# Side-chain swaps in a minibinder against a transglycosylase SLT domain

The target is a transglycosylase SLT domain-containing protein from Devosiaceae.

Target sequence: MTPAQRSVVWQNLFIALTRFESNYIPTVSFNETDFDPRLVERNGDPVISRGLLQISIGSANGYMCRIEDAQQLHDPETNLRCAVRIASRWVQRDGVITGGTAGAWRGMARYWSPFRRDDSRNSIMQSVRSSPGC

Starting binder: MKFFSSKKTKKELKKQLELVKIMRKVLSKDIRKNVKDEKEKKQLLERLSENSDEYIEALEEEIEEAEEEEE

In silico complex, binder last:
């Protein structure tokens, strides 16, 4: 089932996730290369996680988000469109929103670290079940 | 427990409200592009609209309450 087919759950899910990734601030960025110098883009540039859901250009284009300029990831619509594409690939493949353990994460936990910690994952999933839109 | 009903500032609530509207736009476009069956497409768009309206109404109410407390 595509994200479109589960749109109510996904709307609530991404809003909850965005709090953990960027506190809803579309202009934030984080230089991953500063903490692990081996993490570089193919052209040698730093890997920078950008925007609402902290997406880097190299990973975005590996998911066919077709981002020509990394600064486009600070546009909320562009960032969220790419996030939907990333989540769709893994949720469709794995059949779960989130799951797994270290070394074998499934669903959205493959990409976003808040799903890899019990406290943040439980908070996100509780928010989905308790949201006023549900 | 509801995240946006406790410990959230008015500024945080307004950002969340903006985000709900952007997600509605993104998911609506995804449904129109990727769902071919017209009956299914209509049902999904209706569910998204209803969820968005409920979410927006709840957030607007919380913002109004937060504004009243700041006076």
């Amino acid at each position: 089932m595509t994200p479109a087919q589960r749109s109510v759950v996904w709307q609530n899910l991404f809003i909850a996730l965005t709090r953990f990734e960027s506190n809803y601030i579309p202009t934030v960025s984080f230089n991953e290369t500063d903490f692990d110098p081996r993490l570089v883009e193919r052209n040698g540039d730093p890997v920078i996680s950008r925007g609402l859901l902290q997406i880097s250009i190299g990973s975005a284009n590996g998911y066919m988000c077709r981002i020509e300029d990394a600064q486009q990831l600070h546009d909320p619509e562009t960032n969220l469109r790419c996030a939907v594409r990333i989540a769709s690939r893994w949720v469709q493949r794995d059949g779960v929103i989130t799951g797994g353990t270290a070394g074998a994460w499934r669903g959205m936990a493959r990409y976003w670290s808040p799903f890899r910690r019990d406290d943040s994952r439980n908070s996100i999933m509780q928010s989905v079940r308790s949201s006023p839109g549900c | 427990m509801k995240f946006f009903s406790s410990k959230k500032t008015k500024k945080e609530l307004k950002k969340q409200l903006e985000l709900v509207k952007i997600m509605r736009k993104v998911l609506s476009k995804d449904i129109r592009k990727n769902v071919k069956d017209e009956k299914e497409k209509k049902q999904l768009l209706e569910r998204l609209s209803e969820n968005s309206d409920e979410y927006i109404e709840a957030l607007e109410e919380e913002i109004e309450e937060a504004e009243e407390e700041e006076e």

Nothing here is measured: every structure is computed, and every effect on binding is a prediction from how a model scores the interface.

## Round 1: E12A, M23A, V26L, L44I

Swapping E12A, M23A, V26L and L44I into the binder gives a design far inferior by the score. The model finds no reliable placement for it, so there are no new contacts to compare. Alanine cannot replace E12's salt bridge to target R19, and offers little of M23's bulk against target Q11, F14 and L80. Either loss could matter, as could the other swaps. The starting design remains the parent sequence.

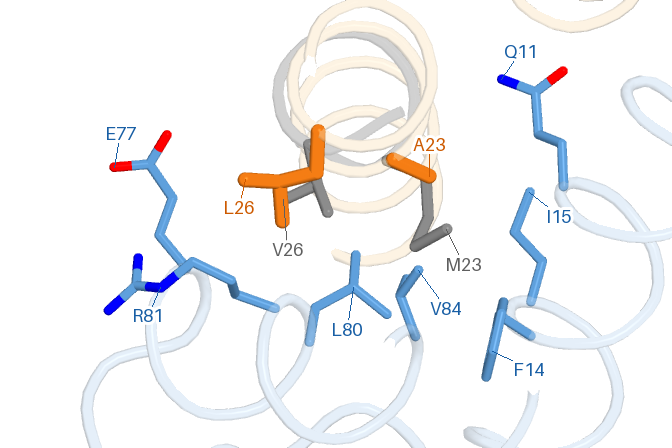
Binder V26L and M23A near target Q11, F14, E77 and L80, with old side chains gray, new ones orange and target residues blue. Dashes in these pictures mark polar contacts in a single prediction; the text goes by what most predictions agree on, which may be fewer bonds.

## Round 2: F3K, L19F, N51L, Y55L

With F3K, L19F, N51L and Y55L, the design is far inferior by the score and is dropped. In helix 1, F19 keeps leucine's contacts and adds target F14 and L52, so touching more residues is no guarantee of improvement. In helix 2, L51 cannot make asparagine's hydrogen bonds to target Q11 and N12, a plausible cost. L55 only grazes the surface, and position 3 stays unengaged.

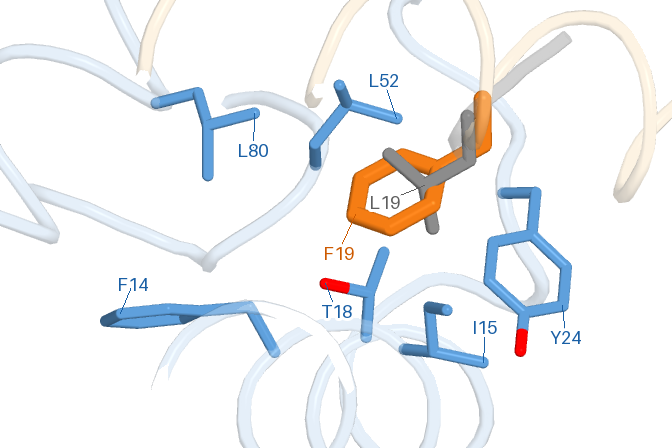
Binder L19F among target F14, I15, T18, Y24, L52 and L80.

## Round 3: L44M

L44M alone is superior by the score and becomes the parent sequence. Leucine in helix 2 rested on target A4. Methionine lies against P3 instead, with a backbone hydrogen bond to S7, and its longer, flexible chain may let the helix settle better. Farther away, binder S6 gains a backbone hydrogen bond to target R19, and binder E12 now hydrogen-bonds to and leans on target N23.

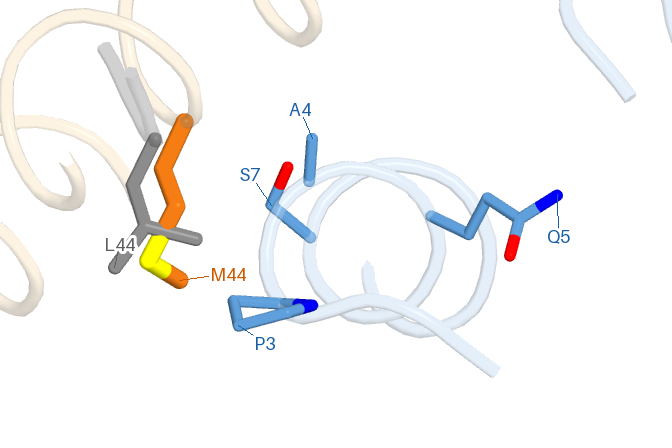
Binder L44M beside target P3, A4 and S7.

## Round 4: Q16E, L19V

The helix 1 pair Q16E and L19V proves superior by the score, and both swaps carry forward. E16 keeps its packing against target I15 and Y24 and adds a hydrogen bond to Y24. The smaller V19 gives up target I15 and L80, retains T18 and Y24, and meets L52. Binder M23 now reaches target I15, suggesting that a compact residue at 19 lets its neighbors fit closer. Neither swap can be credited separately.

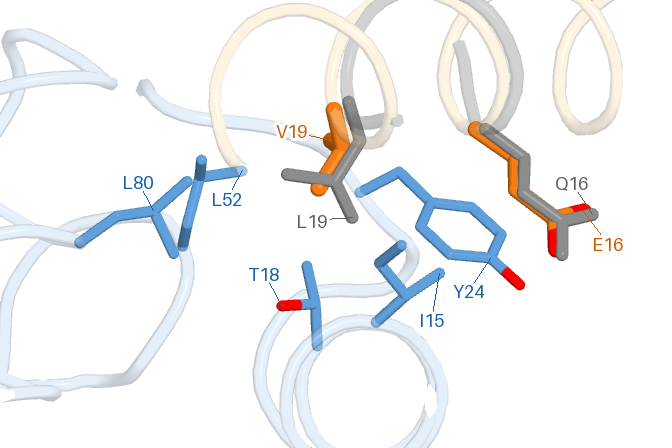
Binder L19V and Q16E against target I15, T18, Y24 and L52.

## Round 5: F4Y, I22V, Q43E, R47G

Together, F4Y, I22V, Q43E and R47G are superior by the score, and all four enter the parent sequence. In the N-terminal loop, Y4 keeps an aromatic ring against target R19 and F20 and adds a backbone hydrogen bond to R19. V22 covers target P76, E77 and L80 just as isoleucine did. E43 settles on target P3, while G47 gives up arginine's packing and its hydrogen bond to the backbone of target P132. Removing that bulk may help helix 2 approach, since binder L48 gains a backbone hydrogen bond to target S7.

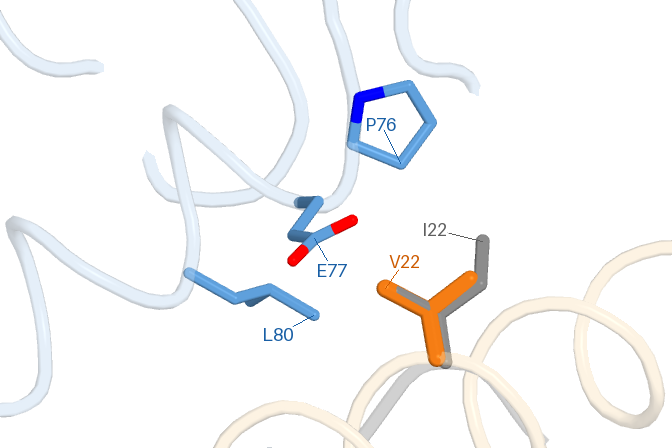
Binder I22V facing target P76, E77 and L80.

## Round 6: K8E, E16I, E43I, L48F

The variant carrying K8E, E16I, E43I and L48F is far inferior by the score and is discarded. E8 removes a like-charge pairing with target R19 but makes no lasting contact, and I43 leaves target P3. F48 spreads over target S7, V8 and Q11 without the backbone hydrogen bond to S7. I16 still touches target Y24, yet nearby binder E12 lets go of target N23. The cost may be shared across both helices.

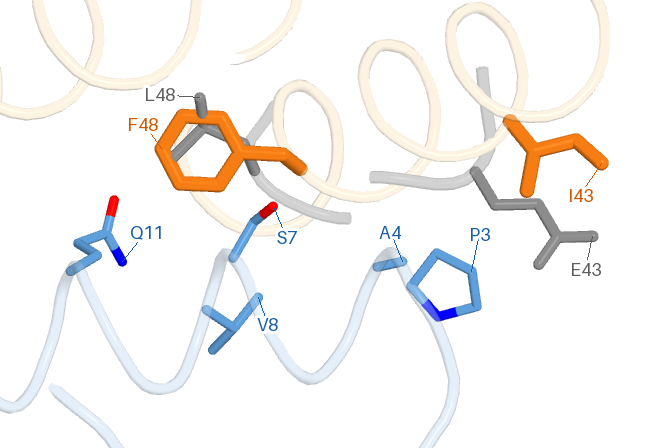
Binder L48F and E43I near target P3, S7, V8 and Q11.

## Round 7: M1T, K8D, E16F, M44I

By the score, M1T, K8D, E16F and M44I make a far inferior design, and none is kept. D8 forms a salt bridge with target R19 and F16 adds packing on target I15, but these gains are not enough. I44 keeps target P3 and loses both packing and the hydrogen bond at S7. Isoleucine branches close to the backbone, which may fit poorly here, though neither appearance of I44 isolates it.

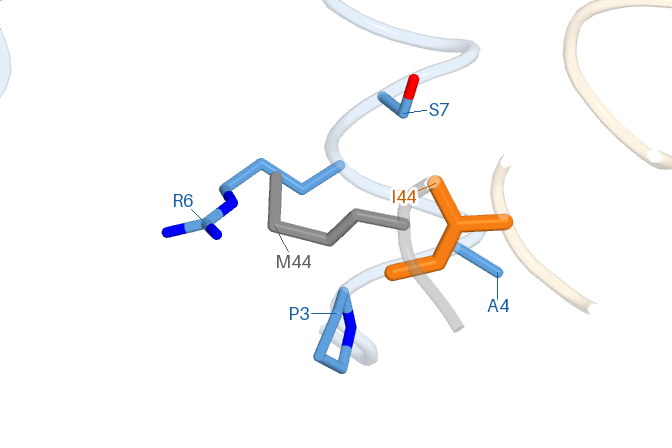
Binder M44I near target P3, R6 and S7.

## Round 8: M1S, K2A, K15I, E40Q

M1S, K2A, K15I and E40Q leave the score essentially level, so the parent sequence stands. The first two positions have no stable target contact before or after. Binder I15 holds target Y24 but loses I25. Q40 stays on target P3 and trades a salt bridge with R6 for a hydrogen bond, suggesting that a neutral polar group can serve there.

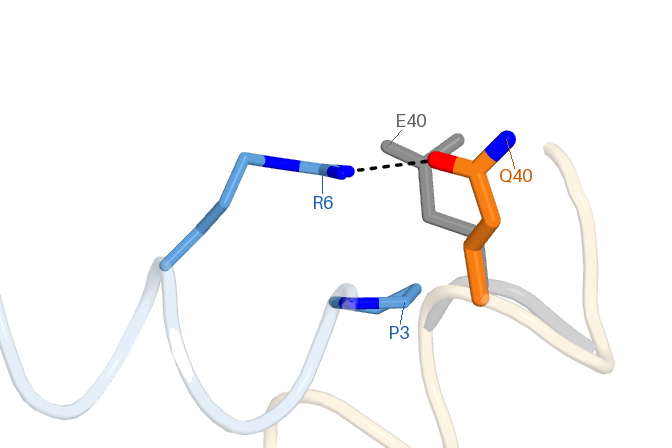
Binder E40Q beside target P3 and R6.

## Round 9: K15V, K29R, L48S, N51H

The combination K15V, K29R, L48S and N51H is inferior by the score and is set aside. V15 loses target I25, and R29 exchanges a salt bridge with target E77 for a position against the positive R81. The changes around target Q11 may matter more: S48 replaces leucine's packing with a hydrogen bond, H51 bonds to N12 but no longer to Q11, and binder M23 loses its Q11 contact.

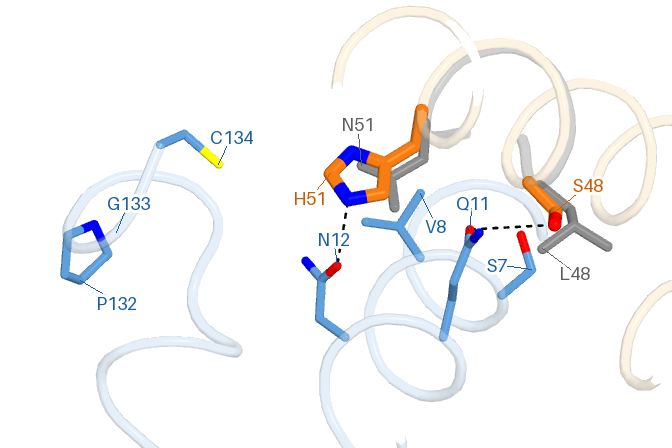
Binder N51H and L48S near target S7, V8, Q11 and N12.

## Round 10: K8S, K15R, K29E, M44L

The score is about even after K8S, K15R, K29E and M44L, and the parent sequence is retained. S8 only brushes target R19, while R15 preserves lysine's packing on target Y24 and I25. E29 sits near the like-charged target E77 but finds a salt bridge with R81. L44 now reproduces methionine's contacts with target P3 and S7, so the advantage of M44 in round 3 seems to depend on its surroundings.

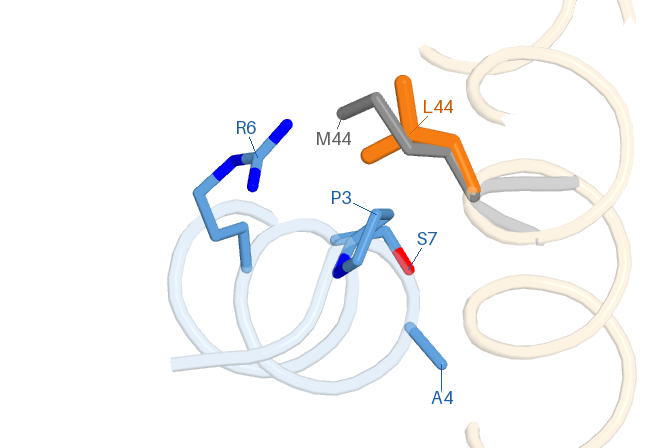
Binder M44L beside target P3 and S7.

## Round 11: K15R, Y55L

Pairing K15R with Y55L yields a comparable score, and neither is adopted. R15 keeps target Y24 and I25 and adds a hydrogen bond to the backbone of N23. L55 has only glancing contacts where tyrosine lay against target I15. A small gain and loss may cancel, or both may be unimportant. Y55L alone is therefore an unlikely explanation for round 2.

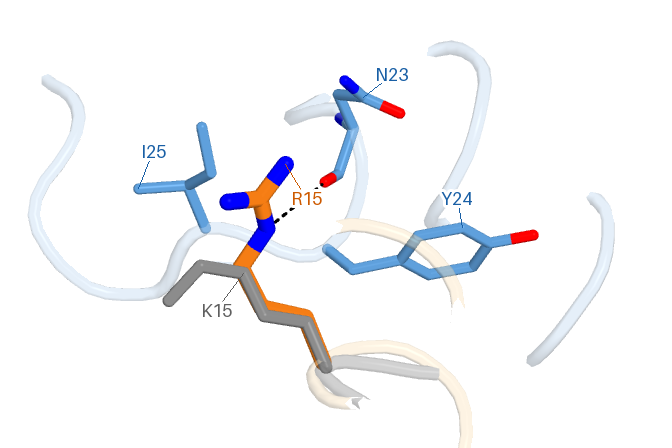
Binder K15R alongside target N23, Y24 and I25.

## Round 12: K8L, K15R

K8L with K15R is neither superior nor inferior by the score, leaving the parent sequence in place. Leucine still packs against target R19 without a positive charge, which suggests that the repulsion at K8 costs little. R15 again covers target Y24 and I25, this time without bonding to N23.

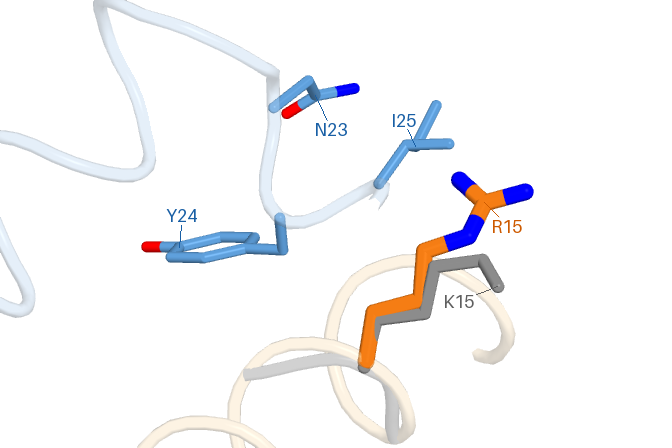
Binder K15R next to target N23, Y24 and I25.

## Round 13: K29D

On its own, K29D scores on a par with the parent sequence and is not kept. Lysine paired with target E77, whereas aspartate pairs with R81 and sits near E77's like charge. Because the target offers both charges here, reversing the binder's charge appears simply to exchange partners.

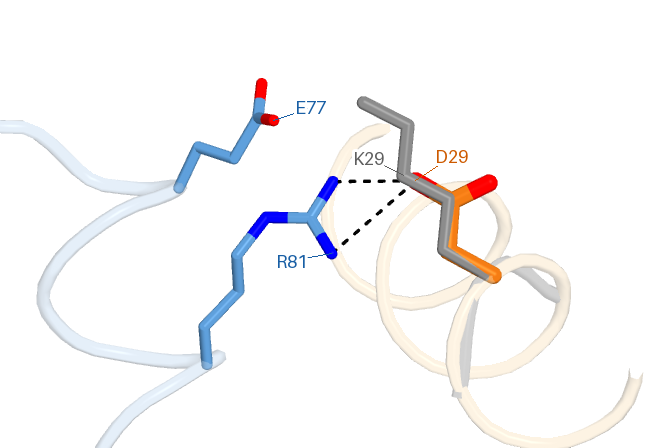
Binder K29D near target E77 and R81.

## Round 14: E16D

The single swap E16D is far inferior by the score, so glutamate stays. Aspartate has the same charge and still touches target Y24, but is one methylene shorter. The losses appear elsewhere: binder E12 releases target N23, and binder K8 no longer packs on target R19. Glutamate's reach, or its greater helix propensity, may keep this end of helix 1 in position. Charge alone is evidently insufficient.

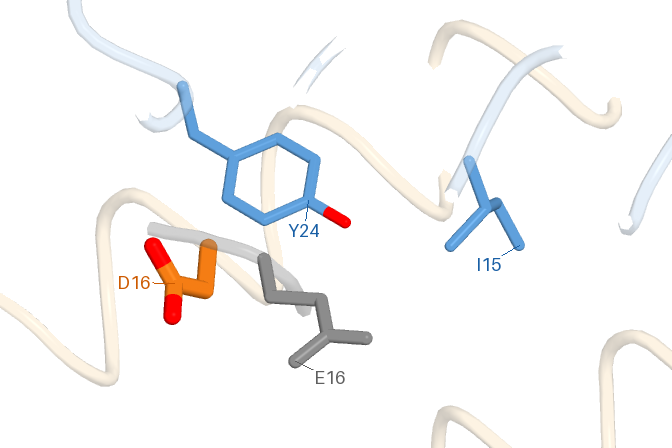
Binder E16D near target I15 and Y24.

## Round 15: V19Q, L27E, G47P, S52L

Introducing V19Q, L27E, G47P and S52L makes the design far inferior by the score, and it is dropped. No dependable bound arrangement emerges, so explanations rest on the old contacts. Polar groups replace V19's nonpolar contact with target Y24 and L52, and L27's with target W10 and Q11. Proline may distort helix 2, and leucine lacks the hydroxyl of binder S52, which hydrogen-bonded to target Q11.

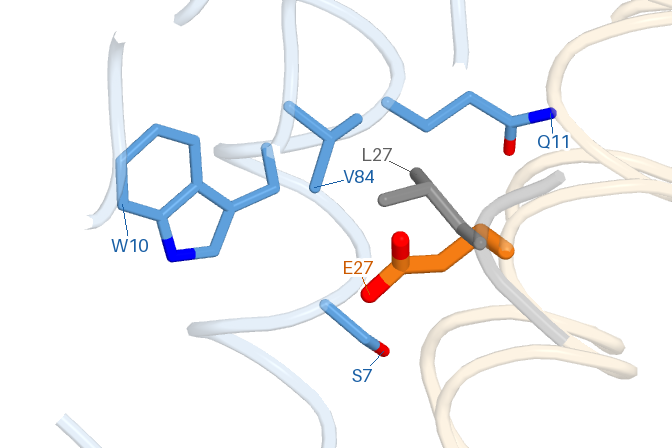
Binder L27E near target W10 and Q11, with the variant laid onto the earlier design's pose.

## Round 16: D30F, E71Q

D30F and E71Q barely move the score and are not carried forward. F30 extends aspartate's contact with target V84 to S88, and binder L27 also reaches V84. Extra packing at this edge seems to add little. Position 71, the binder's C-terminus, stays unengaged.

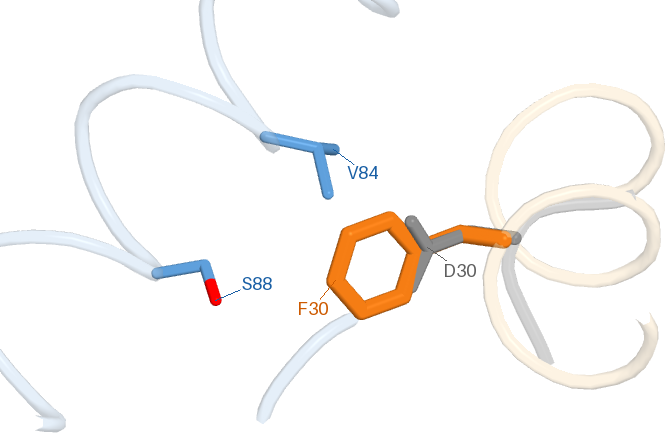
Binder D30F against target V84 and S88.

## Round 17: Y4M, E12S, E43I, G47H

A design with Y4M, E12S, E43I and G47H ranks as inferior by the score, and the parent sequence holds. M4 loses tyrosine's contacts with target R19 and F20, and the short S12 only skims target N23 and Y24. I43 and H47 both rest on target A4, while binder L48 loses its backbone hydrogen bond to target S7. Several gains from rounds 3 and 5 vanish together, which probably explains the decline.

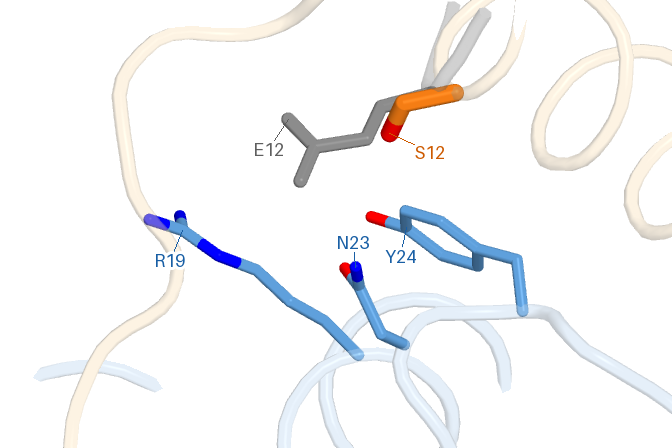
Binder E12S near target R19, N23 and Y24.

## Round 18: E12L, M23V, V26Q, S52L

E12L, M23V, V26Q and S52L come out far inferior by the score and are discarded. V23 and Q26 touch the same target residues as their predecessors, so their contacts reveal no cause. The polar losses are clearer: L12 moves to target Y24 and forfeits the hydrogen bond to N23, and binder L52 forfeits the one to target Q11. Binder K29 also loses its salt bridge with target E77.

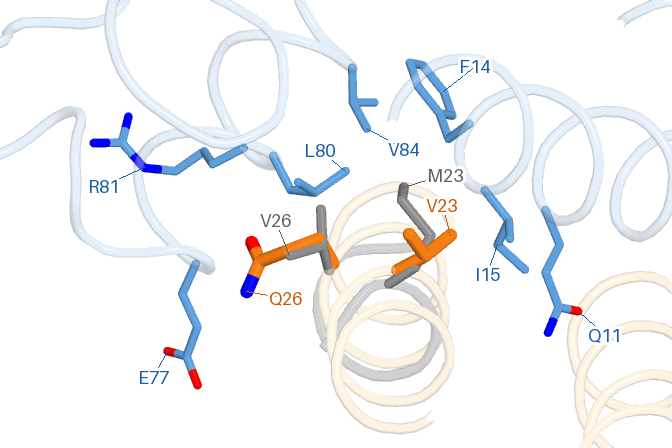
Binder M23V and V26Q facing target Q11, F14, E77, L80 and R81.

## What the predictions favor

The best design is the parent sequence from round 5, carrying F4Y, Q16E, L19V, I22V, Q43E, L44M and R47G. It is far superior to the start by the score, and its interface is predicted with confidence.

Final binder: MKFYSSKKTKKELKKELEVVKVMRKVLSKDIRKNVKDEKEKKEMLEGLSENSDEYIEALEEEIEEAEEEEE

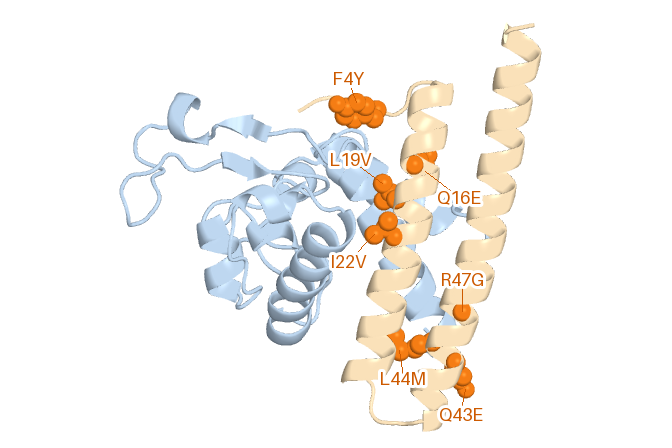
The whole final complex, with the target pale blue, the binder pale orange and side chains that differ from the start as orange spheres.

The predictions favor a nonpolar face on helix 1: compact valines at 19, 22 and 26, with M23 and L27, covering target W10, F14, I15, Y24, L52 and L80. Beside it, they favor an aromatic residue at 4 against target R19 and F20, E12 bonding to target N23, and glutamate at 16 against target Y24. On helix 2, they favor methionine or leucine at 44 and leucine at 48 along target P3, S7 and Q11, little bulk at 47, and small polar N51 and S52 to hydrogen-bond with target Q11.

Binder positions 8, 15, 29, 30 and 40 and the chain ends look tolerant. The clearest change to avoid is shortening E16 to aspartate. With less certainty, because these swaps came in groups, the predictions also disfavor replacing E12, phenylalanine or glutamine at 19, isoleucine at 43 or 44, and leucine in place of the hydrogen-bonding residues at 51 and 52.